# How a Nanobody Meets a Class A Beta-Lactamase Domain

## The target and its site

Our target is a beta-lactamase class A catalytic domain-containing protein from Enterococcus, and the chain shown here may be one domain of it. Class A beta-lactamases are serine enzymes that break down beta-lactam antibiotics.

Target sequence: MIVEEDLVNVWQGLIETYAEQLAMGILIQDGQDILFSYQAEKLFPAASTIKLGIALYIAEHEVDTSKTVTLKTRVAGAGVLHLLTEKSTWQIAELIQLMLSVSDNTAANALIDYYGMATMQSWLHHRYPSANVQRYFMDFHSDKQNTLSAHDATRMIADIFKPKTGSNQHVYDLMKDSLANQQFREGIFASVTEKDIPQLQLYNKNGTLDGIYHDVGRIVYQERNYNFAIFTEQNTNSQPMIGQQFLQQFGAAFFVKILS

The binder is a nanobody, a single antibody domain that reaches its target mainly through three loops: CDR1, CDR2 and CDR3.

Starting binder sequence: QVQLVESGGGLVQAGGSLRLSCAASGSTSGIYLMGWYRQAPGKQRDFLAVIFSNGGAFYADSVKGRFTISRDNAKNTAYLQMNSLKVEDTAVYYCAAETWSPDGPKYWGQGTQVTVSS

Folding the sequences together gives this model.
Amino acid sequence: MIVEEDLVNVWQGLIETYAEQLAMGILIQDGQDILFSYQAEKLFPAASTIKLGIALYIAEHEVDTSKTVTLKTRVAGAGVLHLLTEKSTWQIAELIQLMLSVSDNTAANALIDYYGMATMQSWLHHRYPSANVQRYFMDFHSDKQNTLSAHDATRMIADIFKPKTGSNQHVYDLMKDSLANQQFREGIFASVTEKDIPQLQLYNKNGTLDGIYHDVGRIVYQERNYNFAIFTEQNTNSQPMIGQQFLQQFGAAFFVKILS
Amino acid sequence: QVQLVESGGGLVQAGGSLRLSCAASGSTSGIYLMGWYRQAPGKQRDFLAVIFSNGGAFYADSVKGRFTISRDNAKNTAYLQMNSLKVEDTAVYYCAAETWSPDGPKYWGQGTQVTVSS
Repeated sequence: MIVEEDLVNVWQGLIETYAEQLAMGILIQDGQDILFSYQAEKLFPAASTIKLGIALYIAEHEVDTSKTVTLKTRVAGAGVLHLLTEKSTWQIAELIQLMLSVSDNTAANALIDYYGMATMQSWLHHRYPSANVQRYFMDFHSDKQNTLSAHDATRMIADIFKPKTGSNQHVYDLMKDSLANQQFREGIFASVTEKDIPQLQLYNKNGTLDGIYHDVGRIVYQERNYNFAIFTEQNTNSQPMIGQQFLQQFGAAFFVKILS
Repeated sequence: QVQLVESGGGLVQAGGSLRLSCAASGSTSGIYLMGWYRQAPGKQRDFLAVIFSNGGAFYADSVKGRFTISRDNAKNTAYLQMNSLKVEDTAVYYCAAETWSPDGPKYWGQGTQVTVSS
């Protein structure tokens, strides 16, 4: 059994091991208490983690996710809509699901375009000061960047999982279900699977760009819950995939404690 | 570098079933998406199905309900179960895989012939 102090020492040792190779931002909550924090306010390129914010905007502003959007542009990278070309018109609910479960860039861009980037940006930045939605996904020619901190990413997860009783509850339920059906489990969750461990529930949204590896989510085990955000950005001289190695080691230590 | 080898193609009567296999070898630990495509003579390559490493599967409308994609991660193998086959399903079937590498290449198998006779 790893006691809490031993886990924090393992995580600090891991950070020291990677400090010359990675910039890191980390926040881990045990329930509502901070279990671990490292540069949690540091701003990172968000990669796909900002899709949590896009979904939160929709949950707060849309009561009818059966409304449809006709796709105007399909982009490469994560997702399946660039393959599913026989259907051009999709419900907002379907786009949220694809955006969160398979990180679909076409779905995310369609939602940004439908609601308006400037409107979404203004709401997100006001509610989550580190959050910016300033470019479309796969737009590598833009001088602008989407951003997020571990602190605000963890607040987004907490806000998604707060009990809801209003007319938008079904959107929050869809978001939770989509994060549970996440297909990208190679970061914090690489060492575990819900199929082998009764009472374990895992929710995450990853983010990946060149040299950037993030994972944000929630772990529920036997009435205990943890919210987490781990952001990494590799330094110029680092080996490829070093941030993913960090996420995997961080997560393995975490689950030794959680499952003990 | 990933190599993909399809098997299980052949001749089958309309209404019948076939199961295709695609074994991946080489640097397979980074494969997050495997899929099946087909190309009939004189036509472009058509998407059929994809499956993520966590089991999420997506299908073209033309085969939904008749074809089932599955995956055995321990064997690095994807499968396509094809039921209720029609003559228009006659094609060369290709396996594809994608890795976690940003801008990494999409890998293709050499293809396997499926011929459906009336």

Numbering simply runs along each chain as shown, not by an antibody scheme. Everything said here about structure and binding comes from computer prediction; nothing has been measured.

The site has two characters. One part is greasy: the target's Val80, Leu83, Leu84, Leu98 and Val102. Beside it lies a more polar stretch, Gln182 through Glu186, with Phe184 in its middle and Glu194 nearby.

In the starting model, CDR2 does most of the work. Binder Phe52 and Phe58 pack into the greasy part, Val50 rests on target Leu83, and Asn54 and Gly56 hydrogen-bond to the polar stretch. CDR1 adds Tyr32 against target Phe184. CDR3 adds Pro102 against target Leu209. From the framework, Phe47 covers target Leu83 and Leu84, and the backbone of Asp61 bonds to target Glu86.

## CDR2 and its neighbouring loops

The first design carries three edits: Tyr32→Arg in CDR1, with Phe52→Leu and Gly56→Arg in CDR2. It is a far poorer predicted binder, and the parent stays as it is. In the parent, Tyr32 packs on target Phe184, Phe52 reaches target Val80, Val102, Gln183 and Phe184, and the backbone of Gly56 bonds to target Gln183. The edited model settles on no dependable placement, so the new contacts can't be read. Losing the aromatic ring at 52 may contribute, but three edits came together and none can be singled out.

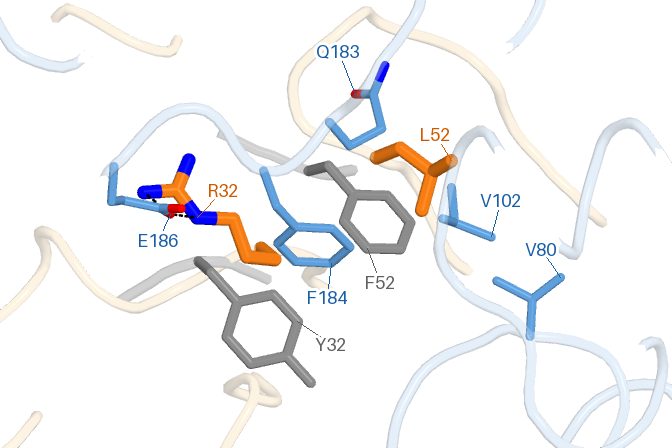
Tyr32→Arg and Phe52→Leu near target Val80, Val102, Gln183, Phe184 and Glu186, with the old side chains in gray, the new ones in orange and the target's residues in blue. Each close-up shows one of several predicted models, with close polar atoms joined by dashes; the text follows the consensus of the predictions, so the two can differ.

The next design combines Phe52→Leu and Gly55→Lys in CDR2 with Pro102→Lys in CDR3. The modelled interface deteriorates badly, and we keep the parent. Before the edits, Phe52 fills the greasy contact just described, Gly55 lies close to target Gln183 without a firm contact, and Pro102 packs on target Leu209. Again the prediction gives no trustworthy pose. A charged lysine is a plausible misfit beside a leucine, though the result can't be pinned on that edit.

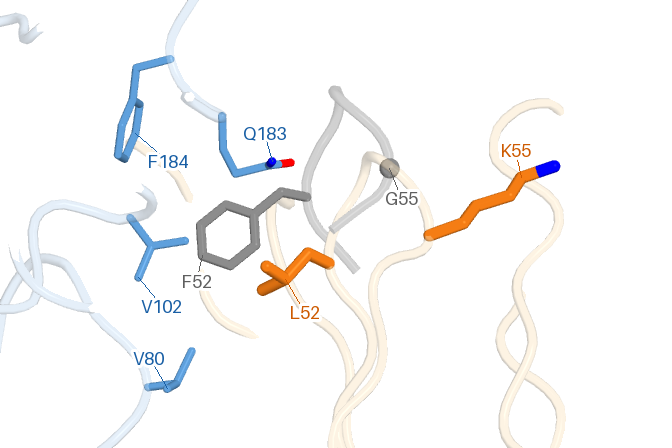
Phe52→Leu and Gly55→Lys near target Val80, Val102, Gln183 and Phe184.

Now a pair: Ser53→Arg in CDR2 and Trp100→Gln in CDR3. This design is a better predicted binder and becomes the new parent. Ser53 has only loose contact with target Gln183 and Glu186; Arg53 packs on Glu186 and forms a salt bridge with it. Position 100 has no steady target contact before or after. Opposite charges meeting at Glu186 are a likely reason for the gain, but the exchange at 100 came along and its share is unknown.

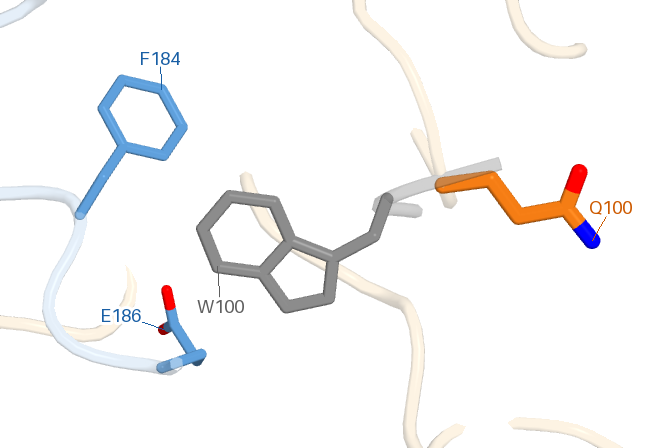
Trp100→Gln near target Phe184 and Glu186.

## The body of CDR2

With Arg53 and Gln100 in place, the next design makes Phe58→Trp and Tyr59→Lys, both in CDR2. It is predicted to destabilize the complex, so neither edit is carried forward. Phe58 packs on target Val80, Leu98 and Val102. Trp58 keeps all three and adds Leu84, while residue 59, tyrosine or lysine, only grazes that same Leu84. The contact list therefore looks slightly richer, and it doesn't explain the decline. More listed contact is not always a better prediction.

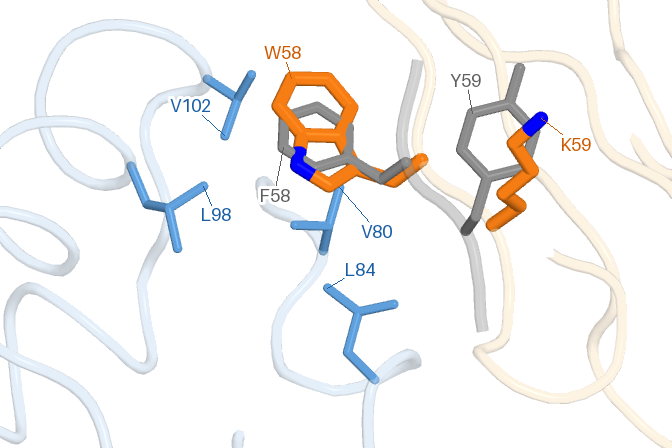
Phe58→Trp and Tyr59→Lys near target Val80, Leu84, Leu98 and Val102.

Three CDR2 edits follow: Phe52→Met, Asn54→Thr and Tyr59→Arg. The result is a much poorer predicted binder, and the parent holds. What is at stake is the packing of Phe52, plus Asn54, whose side chain bonds to the backbone of target Gln182 and packs on Gln183. With the edits, the model finds no reliable pose. Methionine is greasy but not aromatic, which may matter beside target Phe184; the other two edits could matter as much.

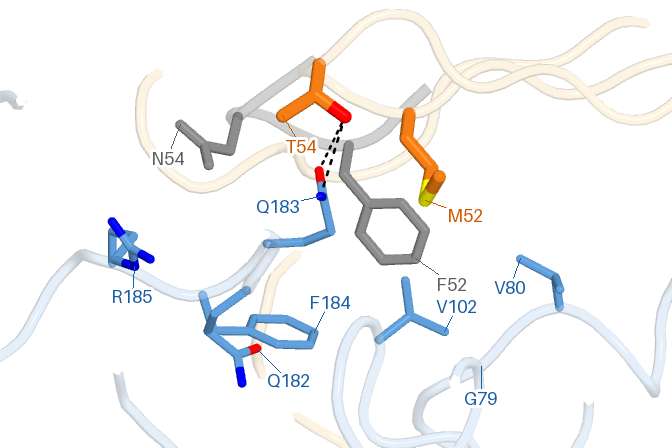
Phe52→Met and Asn54→Thr near target Gly79, Val80, Val102, Gln182, Gln183, Phe184 and Arg185.

The next design has a single edit, Gly56→Ala in CDR2, so here the effect can be assigned. The modelled interface deteriorates sharply, and glycine stays. Gly56 gives a backbone hydrogen bond to target Gln183; Ala56 merely brushes that residue. The change spreads: Gly55 loses its own backbone bond to Gln183, Phe52 comes off target Phe184, and Asn54 trades its bond to the Gln182 backbone for one to Gln183. Gln100 picks up packing on Phe184, evidently not enough to compensate. The likeliest reading is that the lost backbone bonding is costly.

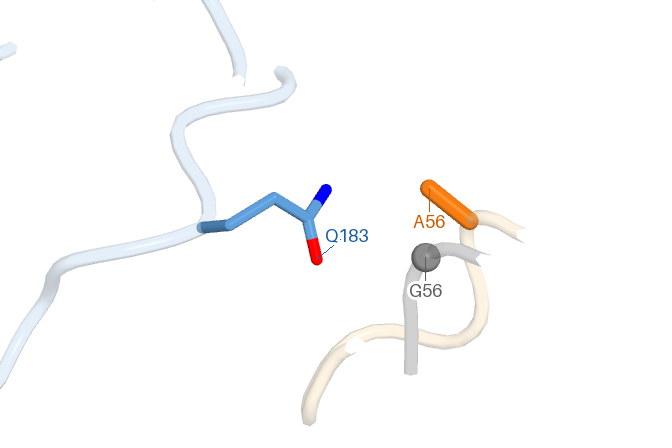
Gly56→Ala near target Gln183.

Another lone edit is Asn54→Arg in CDR2. This one is predicted to stabilize the complex, and Arg54 joins the parent. The asparagine's bond to the backbone of target Gln182 and its packing on Gln183 both survive. The arginine adds packing on target Arg185 and a salt bridge with Glu194. It also sits near the like charge of Arg185, and Gly55 loses its backbone bond to Gln183. On balance, the longer, positively charged side chain probably helps by reaching Glu194.

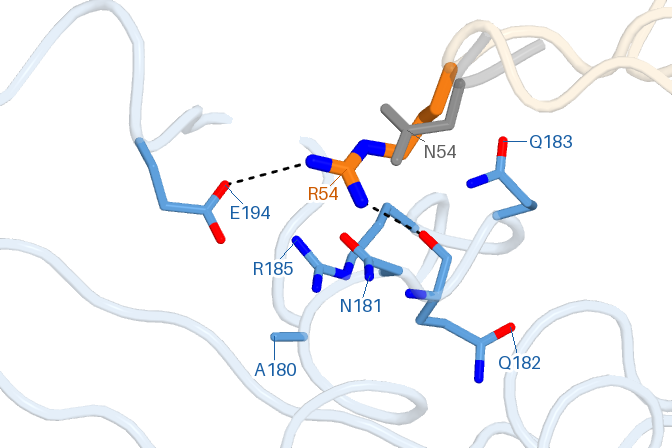
Asn54→Arg near target Ala180, Asn181, Gln182, Gln183, Arg185 and Glu194.

## CDR1, CDR3 and the polar stretch

We turn to the flanks with Tyr32→Arg in CDR1 and Asp103→Gly in CDR3. This design is on a par with the parent as a predicted binder, and the parent is kept. Arg32 still packs on target Phe184, as Tyr32 does, and gains a salt bridge with Glu186. Asp103 has only slight contact with target Gly77 and Met138, and Gly103 keeps just the touch on Gly77. Why the new salt bridge brings no net gain, the contacts don't say.

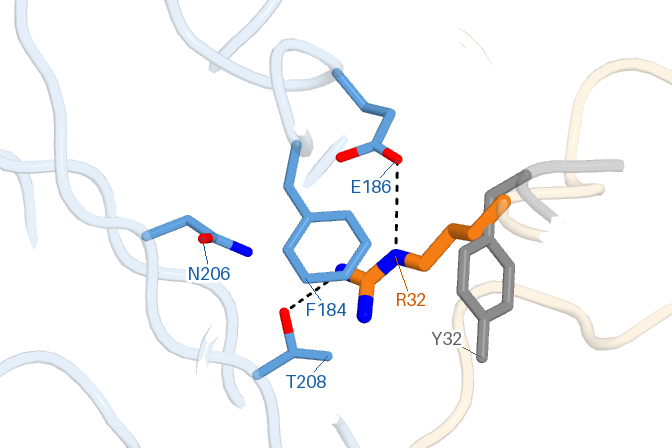
Tyr32→Arg near target Phe184, Glu186, Asn206 and Thr208.

Back in CDR2, three edits arrive together: Arg54→Trp, Gly56→Thr and Phe58→Leu. The design is a far poorer predicted binder, and the parent survives. Arg54 has its salt bridge with target Glu194 to lose, Gly56 its backbone bond to Gln183, and Phe58 its packing on Val80, Leu84, Leu98 and Val102. No confident placement emerges to show what replaces them. Tryptophan can't supply arginine's positive charge, a plausible part of the problem, but only a part.

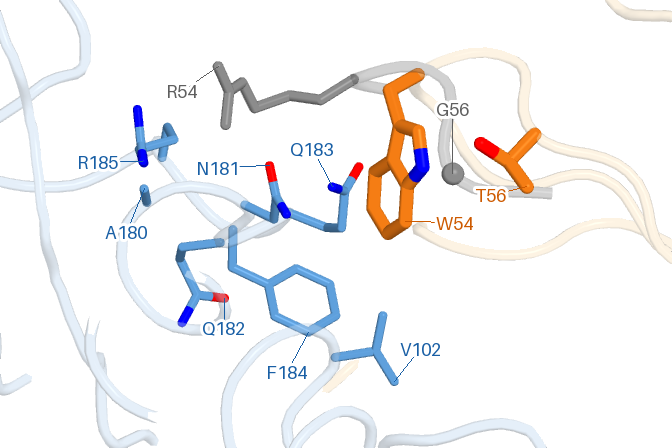
Arg54→Trp and Gly56→Thr near target Val102, Ala180, Asn181, Gln182, Gln183, Phe184 and Arg185.

The flanks return with Tyr32→Arg, Thr99→Leu and Asp103→Gly, the last two in CDR3. The prediction barely moves, and the parent remains. Arg32 again packs on target Phe184 and pairs with Glu186. Residue 99 has no steady target contact as threonine or leucine, and Gly103 now has none either. Edits at positions that hardly meet the target would be expected to matter little, which fits.

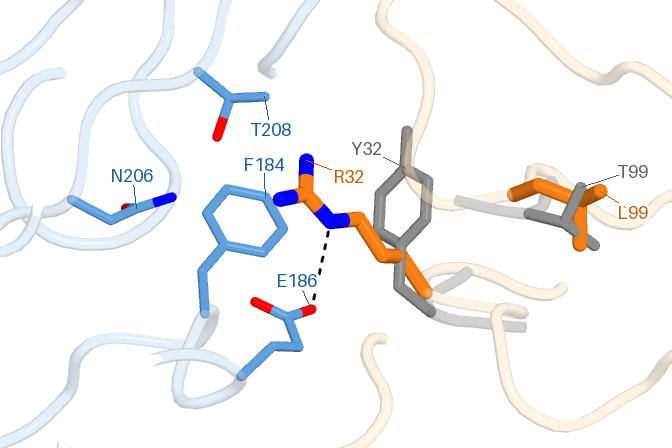
Tyr32→Arg and Thr99→Leu near target Phe184, Glu186, Asn206 and Thr208.

## Greasy contacts and charged contacts

Here is a small, isolated edit: Val50→Leu in CDR2. It gives a poorer predicted binder, and valine stays. Val50 packs on target Leu83, whereas Leu50 packs on Val80 instead. Both side chains are greasy, so the difference is one of size; the bulkier leucine probably fits less well here.

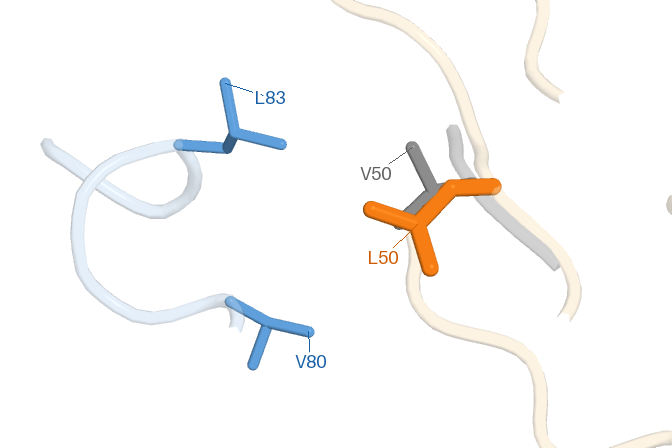
Val50→Leu near target Val80 and Leu83.

Next come Phe52→Leu and Arg54→Leu, both in CDR2. The complex is predicted to be strongly destabilized, and the parent goes on unchanged. This time the contacts are readable. Leu52 keeps target Val102 and Gln183 but loses Val80 and Phe184. Leu54 still packs on Gln183 and Arg185 but gives up the Gln182 backbone bond and the salt bridge with Glu194. New packing by Tyr32 on target Ala78 and by Pro102 on Phe140 doesn't rescue it. Lost aromatic packing and lost polar bonding both fit the decline, and this pair can't separate them.

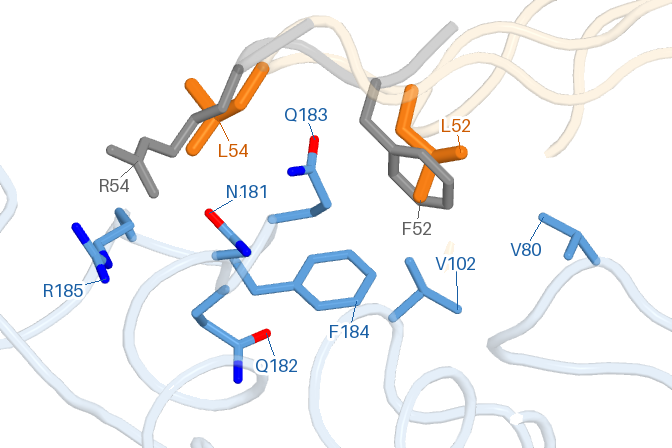
Phe52→Leu and Arg54→Leu near target Val80, Val102, Asn181, Gln182, Gln183, Phe184 and Arg185.

Now both CDR2 arginines become neutral: Arg53→Gln and Arg54→Gln. The design is predicted to bind about as well as the parent, which is retained. Gln53 only skims target Glu186, where Arg53 has a salt bridge. Gln54 keeps packing on Gln183 and Arg185 but loses the Gln182 backbone bond and the Glu194 salt bridge. The contacts don't account for so little change. Glutamine does stay polar, and easing the like charge near Arg185 may offset some of the loss.

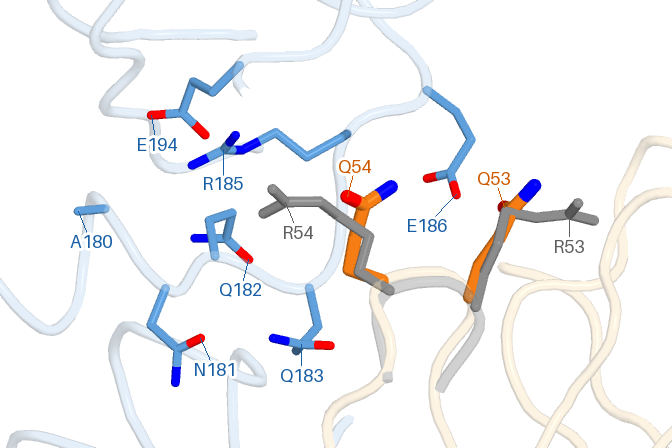
Arg53→Gln and Arg54→Gln near target Ala180, Asn181, Gln182, Gln183, Arg185, Glu186 and Glu194.

This design joins Gly30→Arg and Tyr32→Arg in CDR1 to Gly56→Met in CDR2. The modelled interface improves, and all three edits enter the parent. Arg30, where glycine had no steady contact, packs on target Met241. Arg32 packs on Phe184 and Glu186, pairs with Glu186 and hydrogen-bonds to Thr208. Met56 keeps the backbone bond to Gln183 and adds packing on Ser101, Asn181 and Gln183. Arg54 and Gly55 gain backbone bonds to Gln183, and Arg54's side chain also bonds to the Ala180 backbone; Phe58 loses Val102. The wider contact probably outweighs that loss, though no single edit earns the credit.

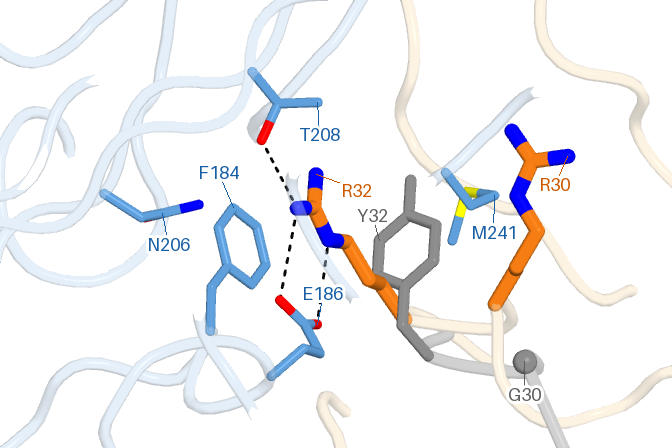
Gly30→Arg and Tyr32→Arg near target Phe184, Glu186, Asn206, Thr208 and Met241.

## The whole interface

That last parent is the overall best, and it is a far better predicted binder than the starting design. It carries Arg30, Arg32, Arg53, Arg54, Met56 and Gln100.

Final binder sequence: QVQLVESGGGLVQAGGSLRLSCAASGSTSRIRLMGWYRQAPGKQRDFLAVIFRRGMAFYADSVKGRFTISRDNAKNTAYLQMNSLKVEDTAVYYCAAETQSPDGPKYWGQGTQVTVSS

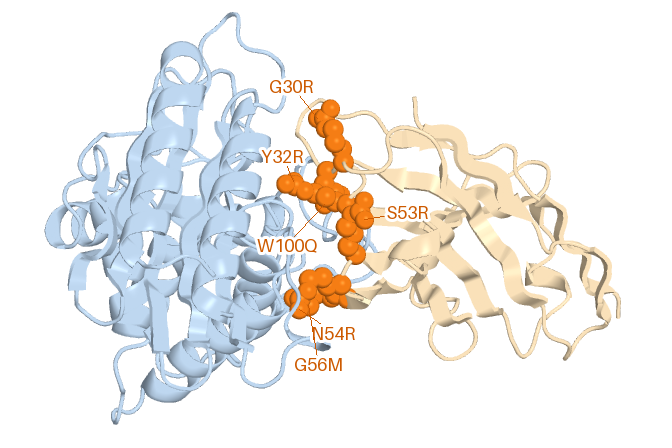
The whole final complex, with the target in pale blue, the binder in pale orange and the side chains that differ from the start as orange spheres.

So what does this target want from a binder? For the greasy part, the predictions favor phenylalanine at 52 and 58 and valine at 50. Every design with leucine or methionine at 52 falls far behind, though always alongside other edits. At 58, tryptophan and leucine also appear only in losing combinations. At 50, the lone change to leucine is clearly unfavorable. Phe47 and Asp61 keep their contacts throughout the story's two ends, start and final, but were never varied, so their importance is untested.

For the polar stretch, they favor a long, polar side chain at 54. Arginine is the one isolated gain there; glutamine is tolerated alongside Gln53, while threonine, tryptophan and leucine appear only in much weaker combinations. At 56, what seems to count is the backbone bond to target Gln183: alanine loses it and fares badly, methionine keeps it in an improved design. Arginine and threonine there sit in failed combinations, so they are riskier choices.

On the flanks, arginine at 32 is acceptable and can pair with target Glu186, but that pairing doesn't guarantee a gain. Arg30 and Arg53 come from improved designs without being isolated. In CDR3, Gln100 bonds to target Ala78 and Gly79 in the final model, and Pro102 packs on Met138 and Phe140; lysine at 102 has only a failed combination behind it. The predictions favor keeping the aromatic core and the backbone bonds first, then adding polar reach around them.